Designing a minibinder against holo-[acyl-carrier-protein] synthase

The target is holo-[acyl-carrier-protein] synthase from an unclassified member of the Bacillota, an enzyme that attaches the phosphopantetheine arm to acyl carrier protein. The site lies mostly on beta strands and combines hydrophobic side chains with serines and charged residues.

Target sequence: MIGVDIIKISRVYNLQDDFPERILSSDEYKRYLSFEDEENKARFLATRWASKEAYVKASGNKTIDFRKISVMSDESGRPHLYVNGKECGEVSLSHDGYAIAVVLIKE

Starting binder, 89 residues: GLSEEEVARKAKRILKYFVDEGKIEPEDLEFLKEYAKKYKGTEASPVIHFMKAIIDMAPKLSKELAKQALKDFAEKMGDEEFLKELLNN

The two are predicted to dock like this:
């Protein structure tokens, strides 16, 4: 199963202040807060938001709490997707004005 | 240079060829890399950056999964014409 989502990064500037806390997992939120630069914060938030939307499409799990999904990069910069602490599937991210996520869940 | 519209059409043609043939020519890859930076935040950007994401995942994609991903992309962008082109062989 595969899912794709696309979010224009500028959309995150118009969201409520608590939006990152409502969708980011604990470790994602800590990383989000560590960025000093608003552009990097916006890119991080948009890519994780797109990843979670893509995961919902790929998995069919429309009721999952986004905070239970975590997308974090390893030391090489490769992103990994975790659901309830367990790595599942594959994720590929690209961004430049738009955040694009592709999530593949092996069956 | 190419207009934003011409860049988007070329990127879509490269993407369709990749899905249909499993190949990307070196000059087309260079095109995608060069114009991704030039058209940051424009209408060409989503197509180019989707292509980069799908190429990154390509070793793990069957042709059927690649077609589904393209369908999802076209639907999300609201590009009805592109979606029809992808589904009509």
């Amino acid at each position: 199963m595969i899912g794709v989502d696309i979010i224009k990064i500028s959309r995150v500037y118009n969201l409520q202040d608590d939006f990152p806390e409502r969708i980011l997992s604990s470790d994602e939120y800590k990383r989000y807060l560590s960025f000093e630069d608003e552009e990097n914060k916006a890119r991080f938030l948009a890519t994780r938001w797109a990843s979670k939307e893509a995961y919902v499409k790929a998995s069919g799990n429309k009721t999952i709490d986004f905070r239970k999904i975590s997308v974090m990069s390893d030391e090489s910069g490769r992103p990994h997707l975790y659901v309830n602490g367990k790595e599942c599937g594959e994720v590929s991210l690209s961004h430049d004005g738009y955040a694009i996520a592709v999530v593949l869940i092996k069956e | 240079g190419l207009s934003e519209e011409e860049v988007a059409r070329k990127a879509k043609r490269i993407l369709k060829y990749f899905v249909d043939e499993g190949k990307i020519e070196p000059e087309d890859l260079e095109f995608l890399k060069e114009y991704a930076k030039k058209y940051k935040g424009t209408e060409a950007s989503p197509v180019i950056h989707f292509m980069k994401a799908i190429i990154d995942m390509a070793p793990k994609l069957s042709k059927e999964l690649a077609k589904q991903a393209l369908k999802d992309f076209a639907e999300k962008m609201g590009d009805e014409e592109f979606l029809k082109e992808l589904l009509n062989n």

The binder meets the site mainly through helices 3 and 4. Helix 3 lies against the target between Glu90 and Leu104, while helix 4 follows the target's N-terminal strand from Met1 to Ile6. All structures and changes in binding described here are computed, not measured. Each step makes substitutions in the parent, the best design up to that point.

Step 1. What happens with L65F and M77P, both in helix 4?

Result: The variant ranks far worse, and the parent stays. In the parent, binder Leu65 rests on target Met1 and Ile2, and binder Met77 on target Ile6. The variant cannot be placed reliably, so its contacts are unknown. Proline may disrupt the helix, though the phenylalanine could also be responsible.

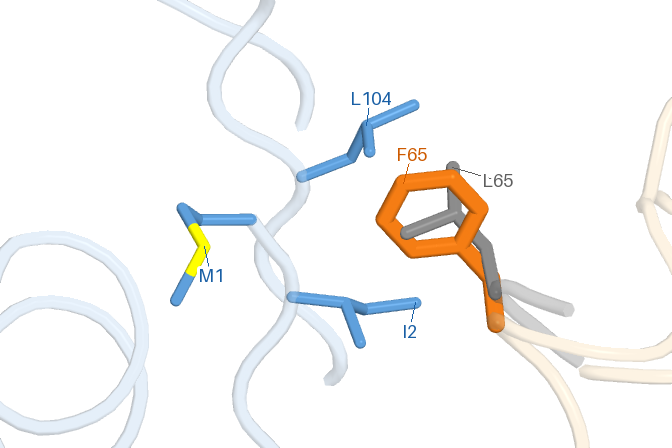
L65F is overlaid on the parent's pose, with the old side chain gray, the new one orange, and target Met1, Ile2 and Leu104 blue. These views use one predicted model apiece and draw its polar contacts as dashes; the text goes by what most predictions agree on, which may be fewer bonds.

Step 2. How does A69L in helix 4 fare?

Result: Predicted affinity decreases, so alanine is kept. Binder Ala69 touches target Ile2, and leucine reaches Val4 and Val102 as well. However, binder Asp72 loses contact with target Val4 and Lys57, and binder Lys76 comes near the like-charged Lys57. The added bulk probably shifts the neighboring turns of the helix.

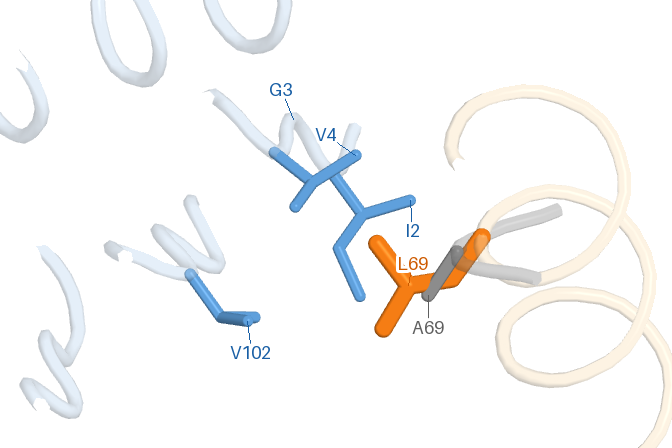
A69L is shown with target Ile2, Gly3, Val4 and Val102.

Step 3. What does Q68R do in helix 4?

Result: The ranking is essentially unchanged, and the parent stays. Glutamine lies against target Ile2, whereas arginine lies against Met1. Exchanging one contact at the end of the strand for another appears to be an even trade.

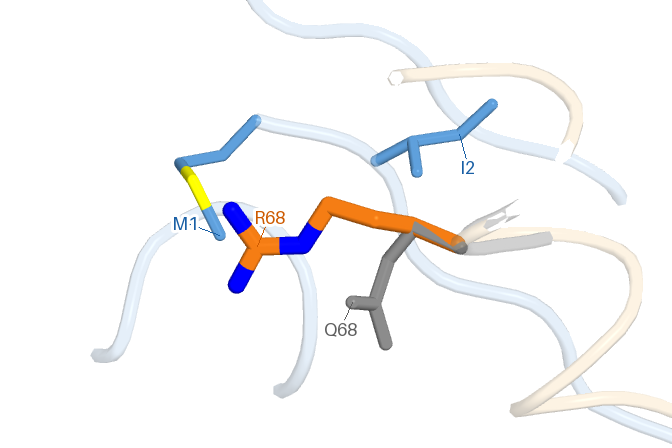
Q68R is shown beside target Met1 and Ile2.

Step 4. What follows from K60N in helix 3 with K76H in helix 4?

Result: The pair is disfavored by the calculation and is dropped. Binder Lys60 and Lys76 form salt bridges with target Glu90 and Asp5, respectively. Asparagine instead hydrogen-bonds to target Glu90 and Lys106, and histidine to Asp5 and Lys57. These bonds may not make up for the lost charge pairing, but the cost cannot be assigned to either position.

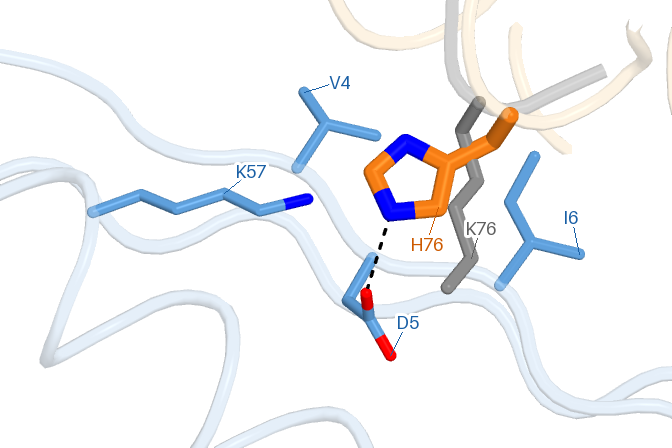
K76H is shown with target Val4, Asp5, Ile6 and Lys57.

Step 5. How does A53M in helix 3 compare with the parent?

Result: It is predicted to bind more tightly and becomes the parent. Alanine offers only a hydrogen bond from its backbone to target Ser92. Methionine spreads across target Ser92, Leu93, Ser94, Ile100, Ala101 and Val102. This flexible, nonpolar side chain seems to fill space over the strands, outweighing losses that include the hydrogen bond from binder Asp56 to target Ser92.

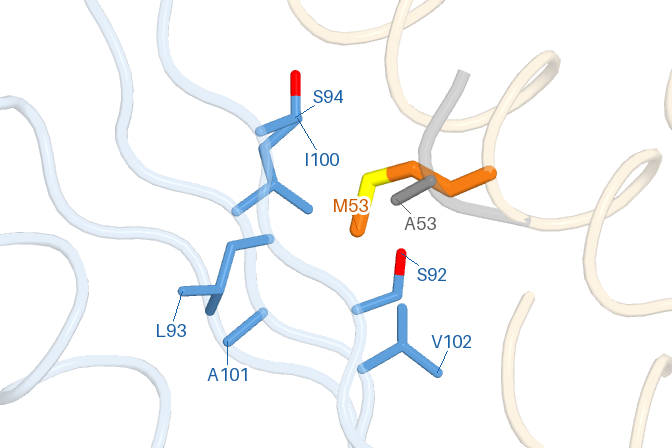
A53M is shown with target Ser92 to Ser94 and Ile100 to Val102.

Step 6. What is the effect of S45Y in helix 3 with K76D in helix 4?

Result: The predicted effect is negative, and neither is kept. Tyrosine preserves the serine's hydrogen bond to target Asp96 and adds contact there, but binder Gly41 and His49 lose hydrogen bonds to the target. Aspartate gains a salt bridge with target Lys57, yet puts a negative charge beside Asp5, the former partner of binder Lys76. Either repulsion or crowding by the ring could explain the decline.

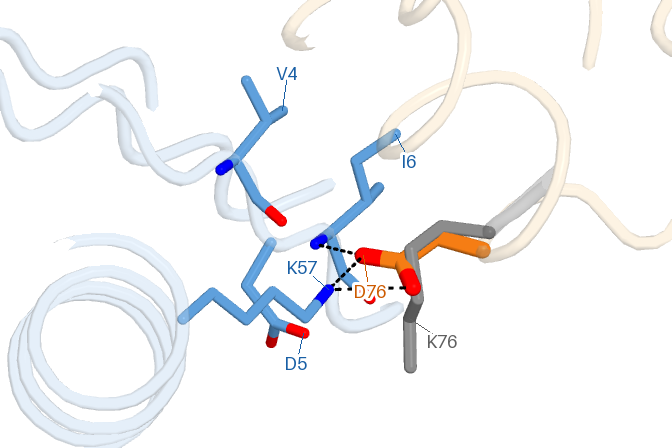
K76D is shown with target Val4, Asp5, Ile6 and Lys57.

Step 7. What about G41A in a loop with F73R in helix 4?

Result: The calculation strongly disfavors the pair, so the parent stands. The backbone of binder Gly41 hydrogen-bonds to target Asp96, and binder Phe73 covers target Ile6. The variant has no dependable binding geometry. A charge at a hydrophobic contact is a plausible cause, as is a less flexible loop.

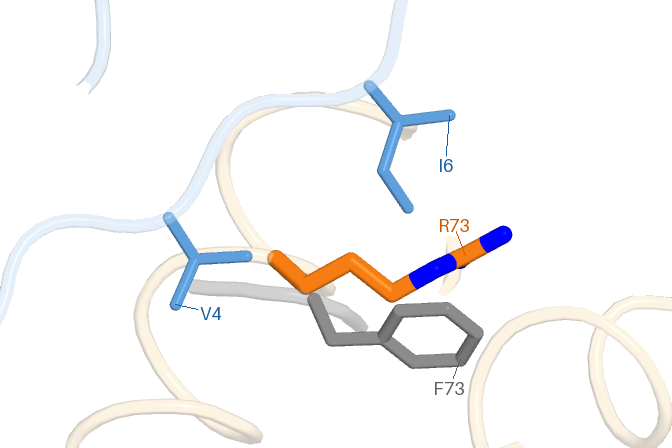
F73R is shown with target Val4 and Ile6.

Step 8. Where does D72L in helix 4 rank?

Result: It ranks about level with the parent and is not adopted. Aspartate touches target Val4 and hydrogen-bonds to its backbone. Leucine cannot make that bond but sits against target Gly3, Val4 and Lys57, so the extra packing may roughly repay the loss.

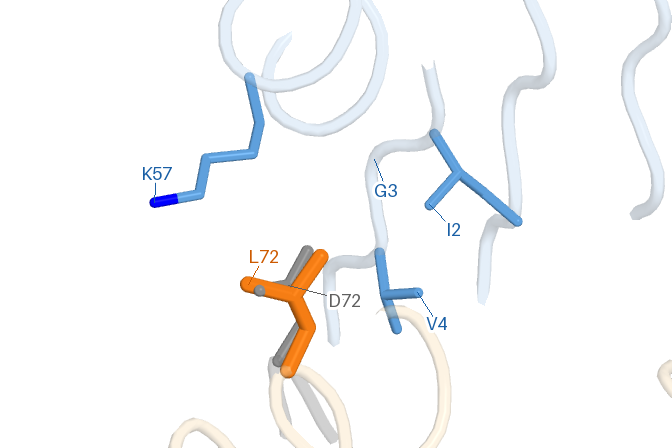
D72L is shown with target Ile2, Gly3, Val4 and Lys57.

Step 9. What comes of H49Y in helix 3?

Result: Predicted affinity hardly moves, and histidine stays. Histidine hydrogen-bonds to target Ser94 and leans on Asp96. Tyrosine touches both without that bond, suggesting that either ring can cover this spot.

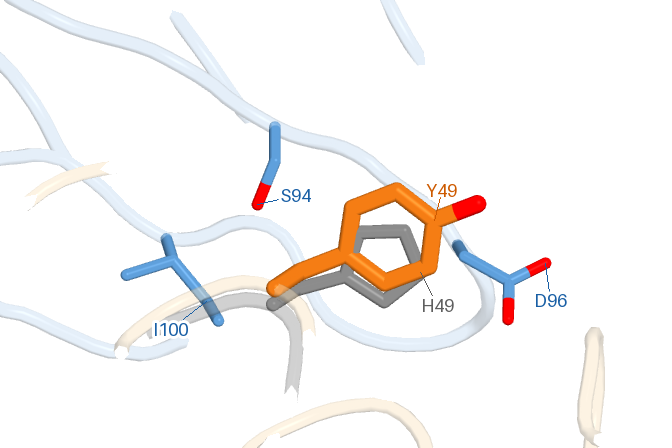
H49Y is shown with target Ser94, Asp96 and Ile100.

Step 10. How do P46A in helix 3 and D72Q in helix 4 fare together?

Result: Predicted affinity increases greatly, and both substitutions enter the parent. Alanine touches target Tyr98 just as proline does, and may suit the helix better. Glutamine hydrogen-bonds to the target backbone at both Ile2 and Val4, where aspartate bonds only to Val4, and it also lies over Gly3. Its amide can both donate and accept hydrogen bonds, a likely match for an exposed strand edge. Binder Lys76 also gains a bond to the backbone of target Ile6. This step alone cannot divide the credit.

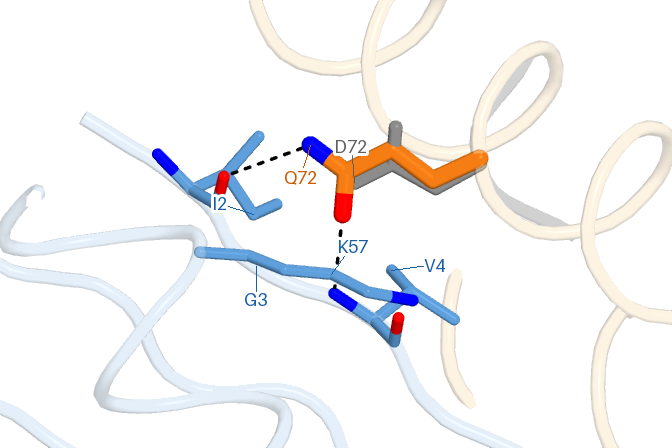
D72Q is shown with target Ile2, Gly3, Val4 and Lys57.

Step 11. What does Q72V do at the same helix 4 position?

Result: The variant is predicted to bind more weakly, so glutamine remains. Valine contacts target Val4 and Lys57 but gives up the glutamine's backbone bonds, and binder Lys76 loses its bond to target Ile6. Because binder Ala46 is unchanged, this supports a contribution from the glutamine itself.

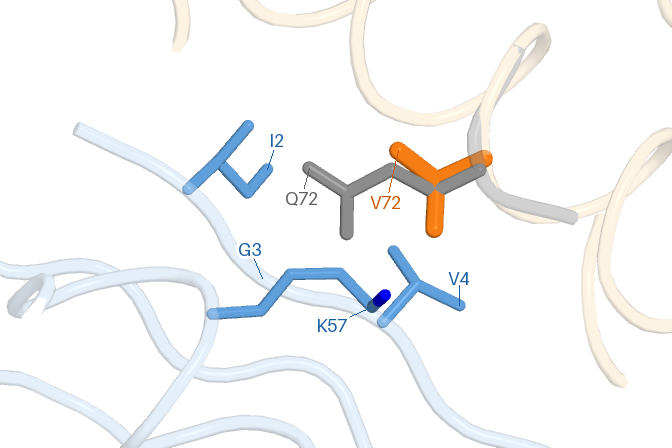
Q72V is shown with target Ile2, Gly3, Val4 and Lys57.

Step 12. What happens with F50L in helix 3 and L61E in the following loop?

Result: The predicted effect is strongly negative, and both are discarded. In the parent, binder Phe50 sits on target Val4 and Ile100, and binder Leu61 on target Leu104. No trustworthy pose emerges for the variant. Shrinking one hydrophobic contact and charging another could each do harm.

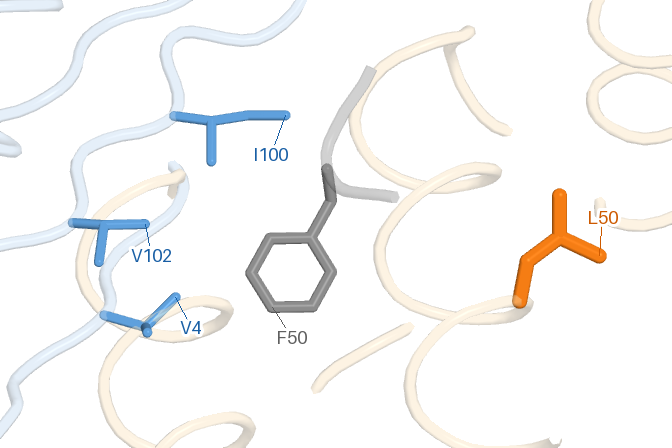
F50L is overlaid on the parent's pose near target Val4, Ile100 and Val102.

Step 13. What is the effect of M51L in helix 3 with L86I in helix 5?

Result: The variant ranks better and becomes the parent. Neither position makes lasting contact with the target before or after, so the contacts do not explain the gain. A change in the binder's own packing is one possibility.

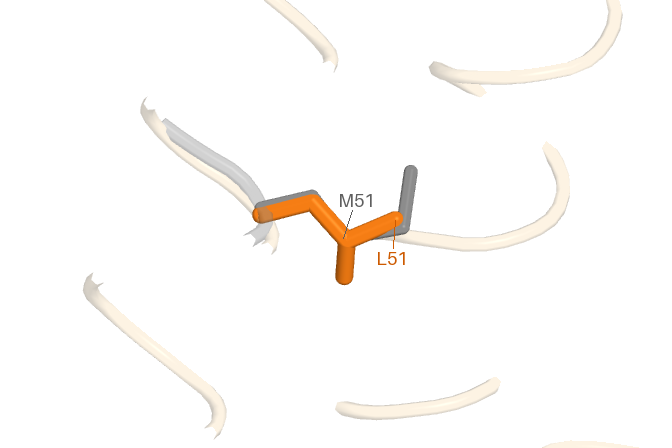
M51L is shown with no target residue near enough to draw.

Step 14. How do E43D and F50I, both in helix 3, compare with the parent?

Result: They rank worse and are left behind. Aspartate gains a hydrogen bond to target Tyr98, which glutamate only grazes. Isoleucine, however, scarcely reaches target Val4, Ile100 and Val102, all of which the phenylalanine covers. Together with step 12, this suggests that the patch needs a large side chain, although neither step changes position 50 alone.

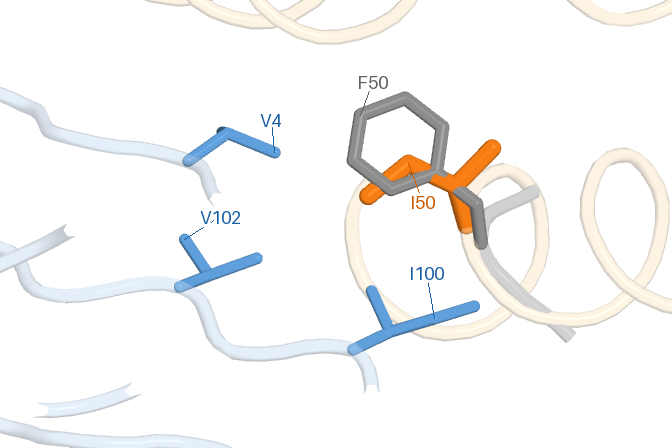
F50I is shown with target Val4, Ile100 and Val102.

Step 15. What follows from L65V with A69L in helix 4?

Result: Predicted affinity decreases, and the parent is retained. Valine keeps the contact of binder Leu65 with target Ile2 but loses Met1. Binder Leu69 extends beyond target Ile2 to Gly3, Val4 and Val102, while binder Phe50 loses target Val102 and binder Met57 loses target Leu104. As in step 2, bulk at position 69 seems to displace other contacts.

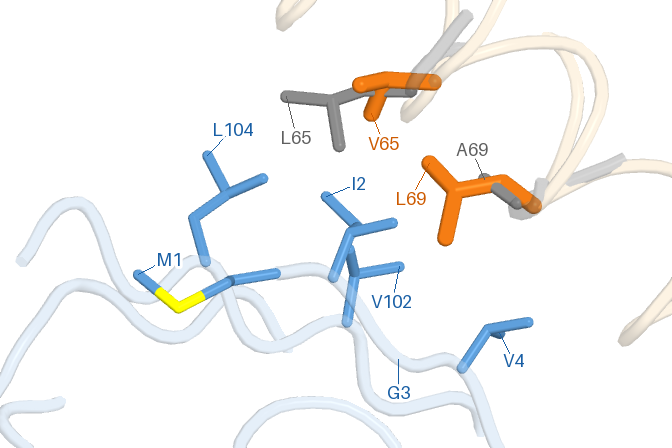
A69L and L65V are shown with target Met1 to Val4, Val102 and Leu104.

Step 16. Where does K40R in a loop with L65E in helix 4 rank?

Result: It ranks about the same, so neither is carried forward. Lysine and arginine both merely brush target Asp96. Glutamate still touches target Ile2, and it replaces the leucine's packing against Met1 with a hydrogen bond to that residue's backbone and a salt bridge to target Lys106. Polar contacts apparently can stand in for nonpolar ones here.

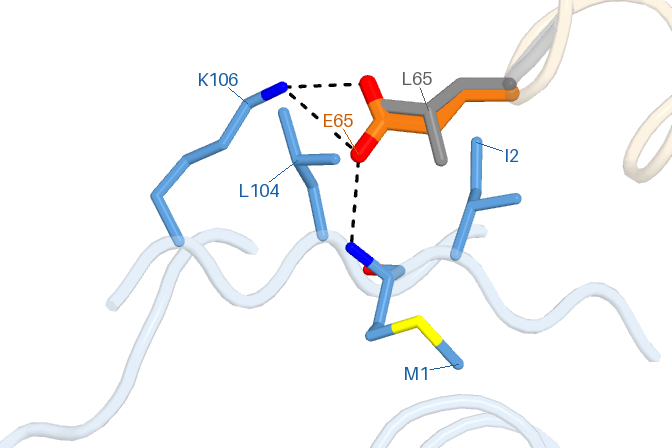
L65E is shown with target Met1, Ile2, Leu104 and Lys106.

Step 17. What happens when L65E is paired with K60F in helix 3?

Result: The predicted effect is neutral, and the parent stays. Binder Glu65 makes the same contacts as in step 16. Phenylalanine loses the lysine's salt bridge with target Glu90, while its backbone hydrogen-bonds to target Lys106. The Glu90 bridge therefore seems dispensable, at least alongside L65E.

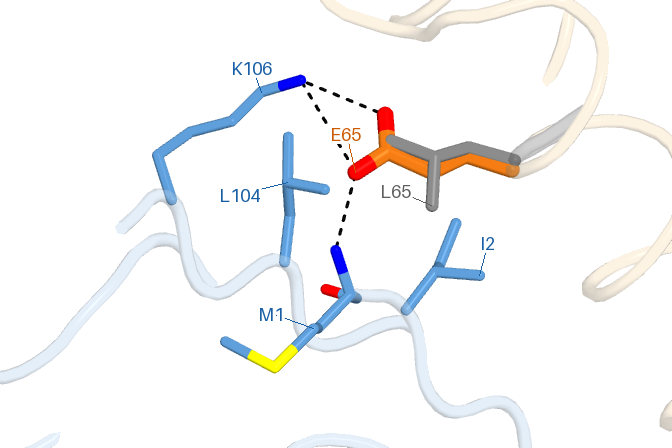
L65E in this variant is shown near target Met1, Ile2, Leu104 and Lys106.

The best design overall is the parent from step 13, carrying P46A, M51L, A53M, D72Q and L86I. It ranks far better than the start, and its interface is predicted with confidence.

Final binder: GLSEEEVARKAKRILKYFVDEGKIEPEDLEFLKEYAKKYKGTEASAVIHFLKMIIDMAPKLSKELAKQALKQFAEKMGDEEFLKEILNN

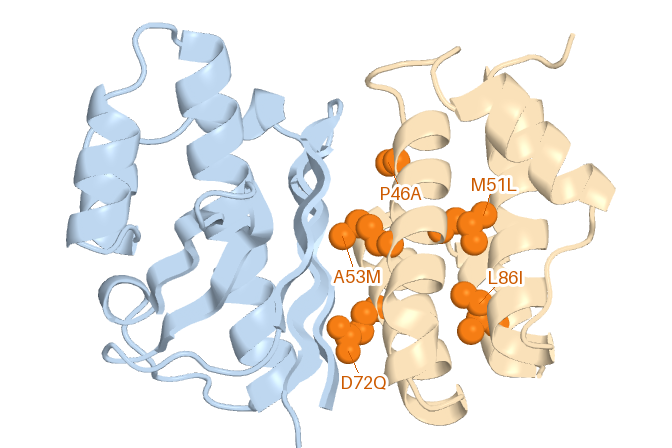
The final complex shows the target in pale blue, the binder in pale orange, and side chains that differ from the start as orange spheres.

The predictions favor a binder that covers the target's hydrophobic strand surface and hydrogen-bonds to its N-terminal backbone. On helix 3, that means a large aromatic residue at position 50 over target Val4, Ile100 and Val102, and a long nonpolar one at 53 reaching from target Ser92 to Val102. Binder Met57, Leu61, Phe73 and Met77 extend this cover to target Leu104 and Ile6. On helix 4, glutamine is favored at 72 for its bonds to the backbone of target Ile2 and Val4, along with a small residue at 69 and, less certainly, lysine at 76 beside target Asp5.

Binder Ala46, Leu51 and Ile86 belong to favored pairs, though their separate roles are unknown, and positions 40, 49, 60, 65 and 68 tolerate some change. The calculation disfavors leucine at 69 and valine in place of Gln72. On the evidence of paired substitutions only, it also argues against smaller side chains at 50, charges at 61 or 73, removal of the positive charge at 76, and proline at 77.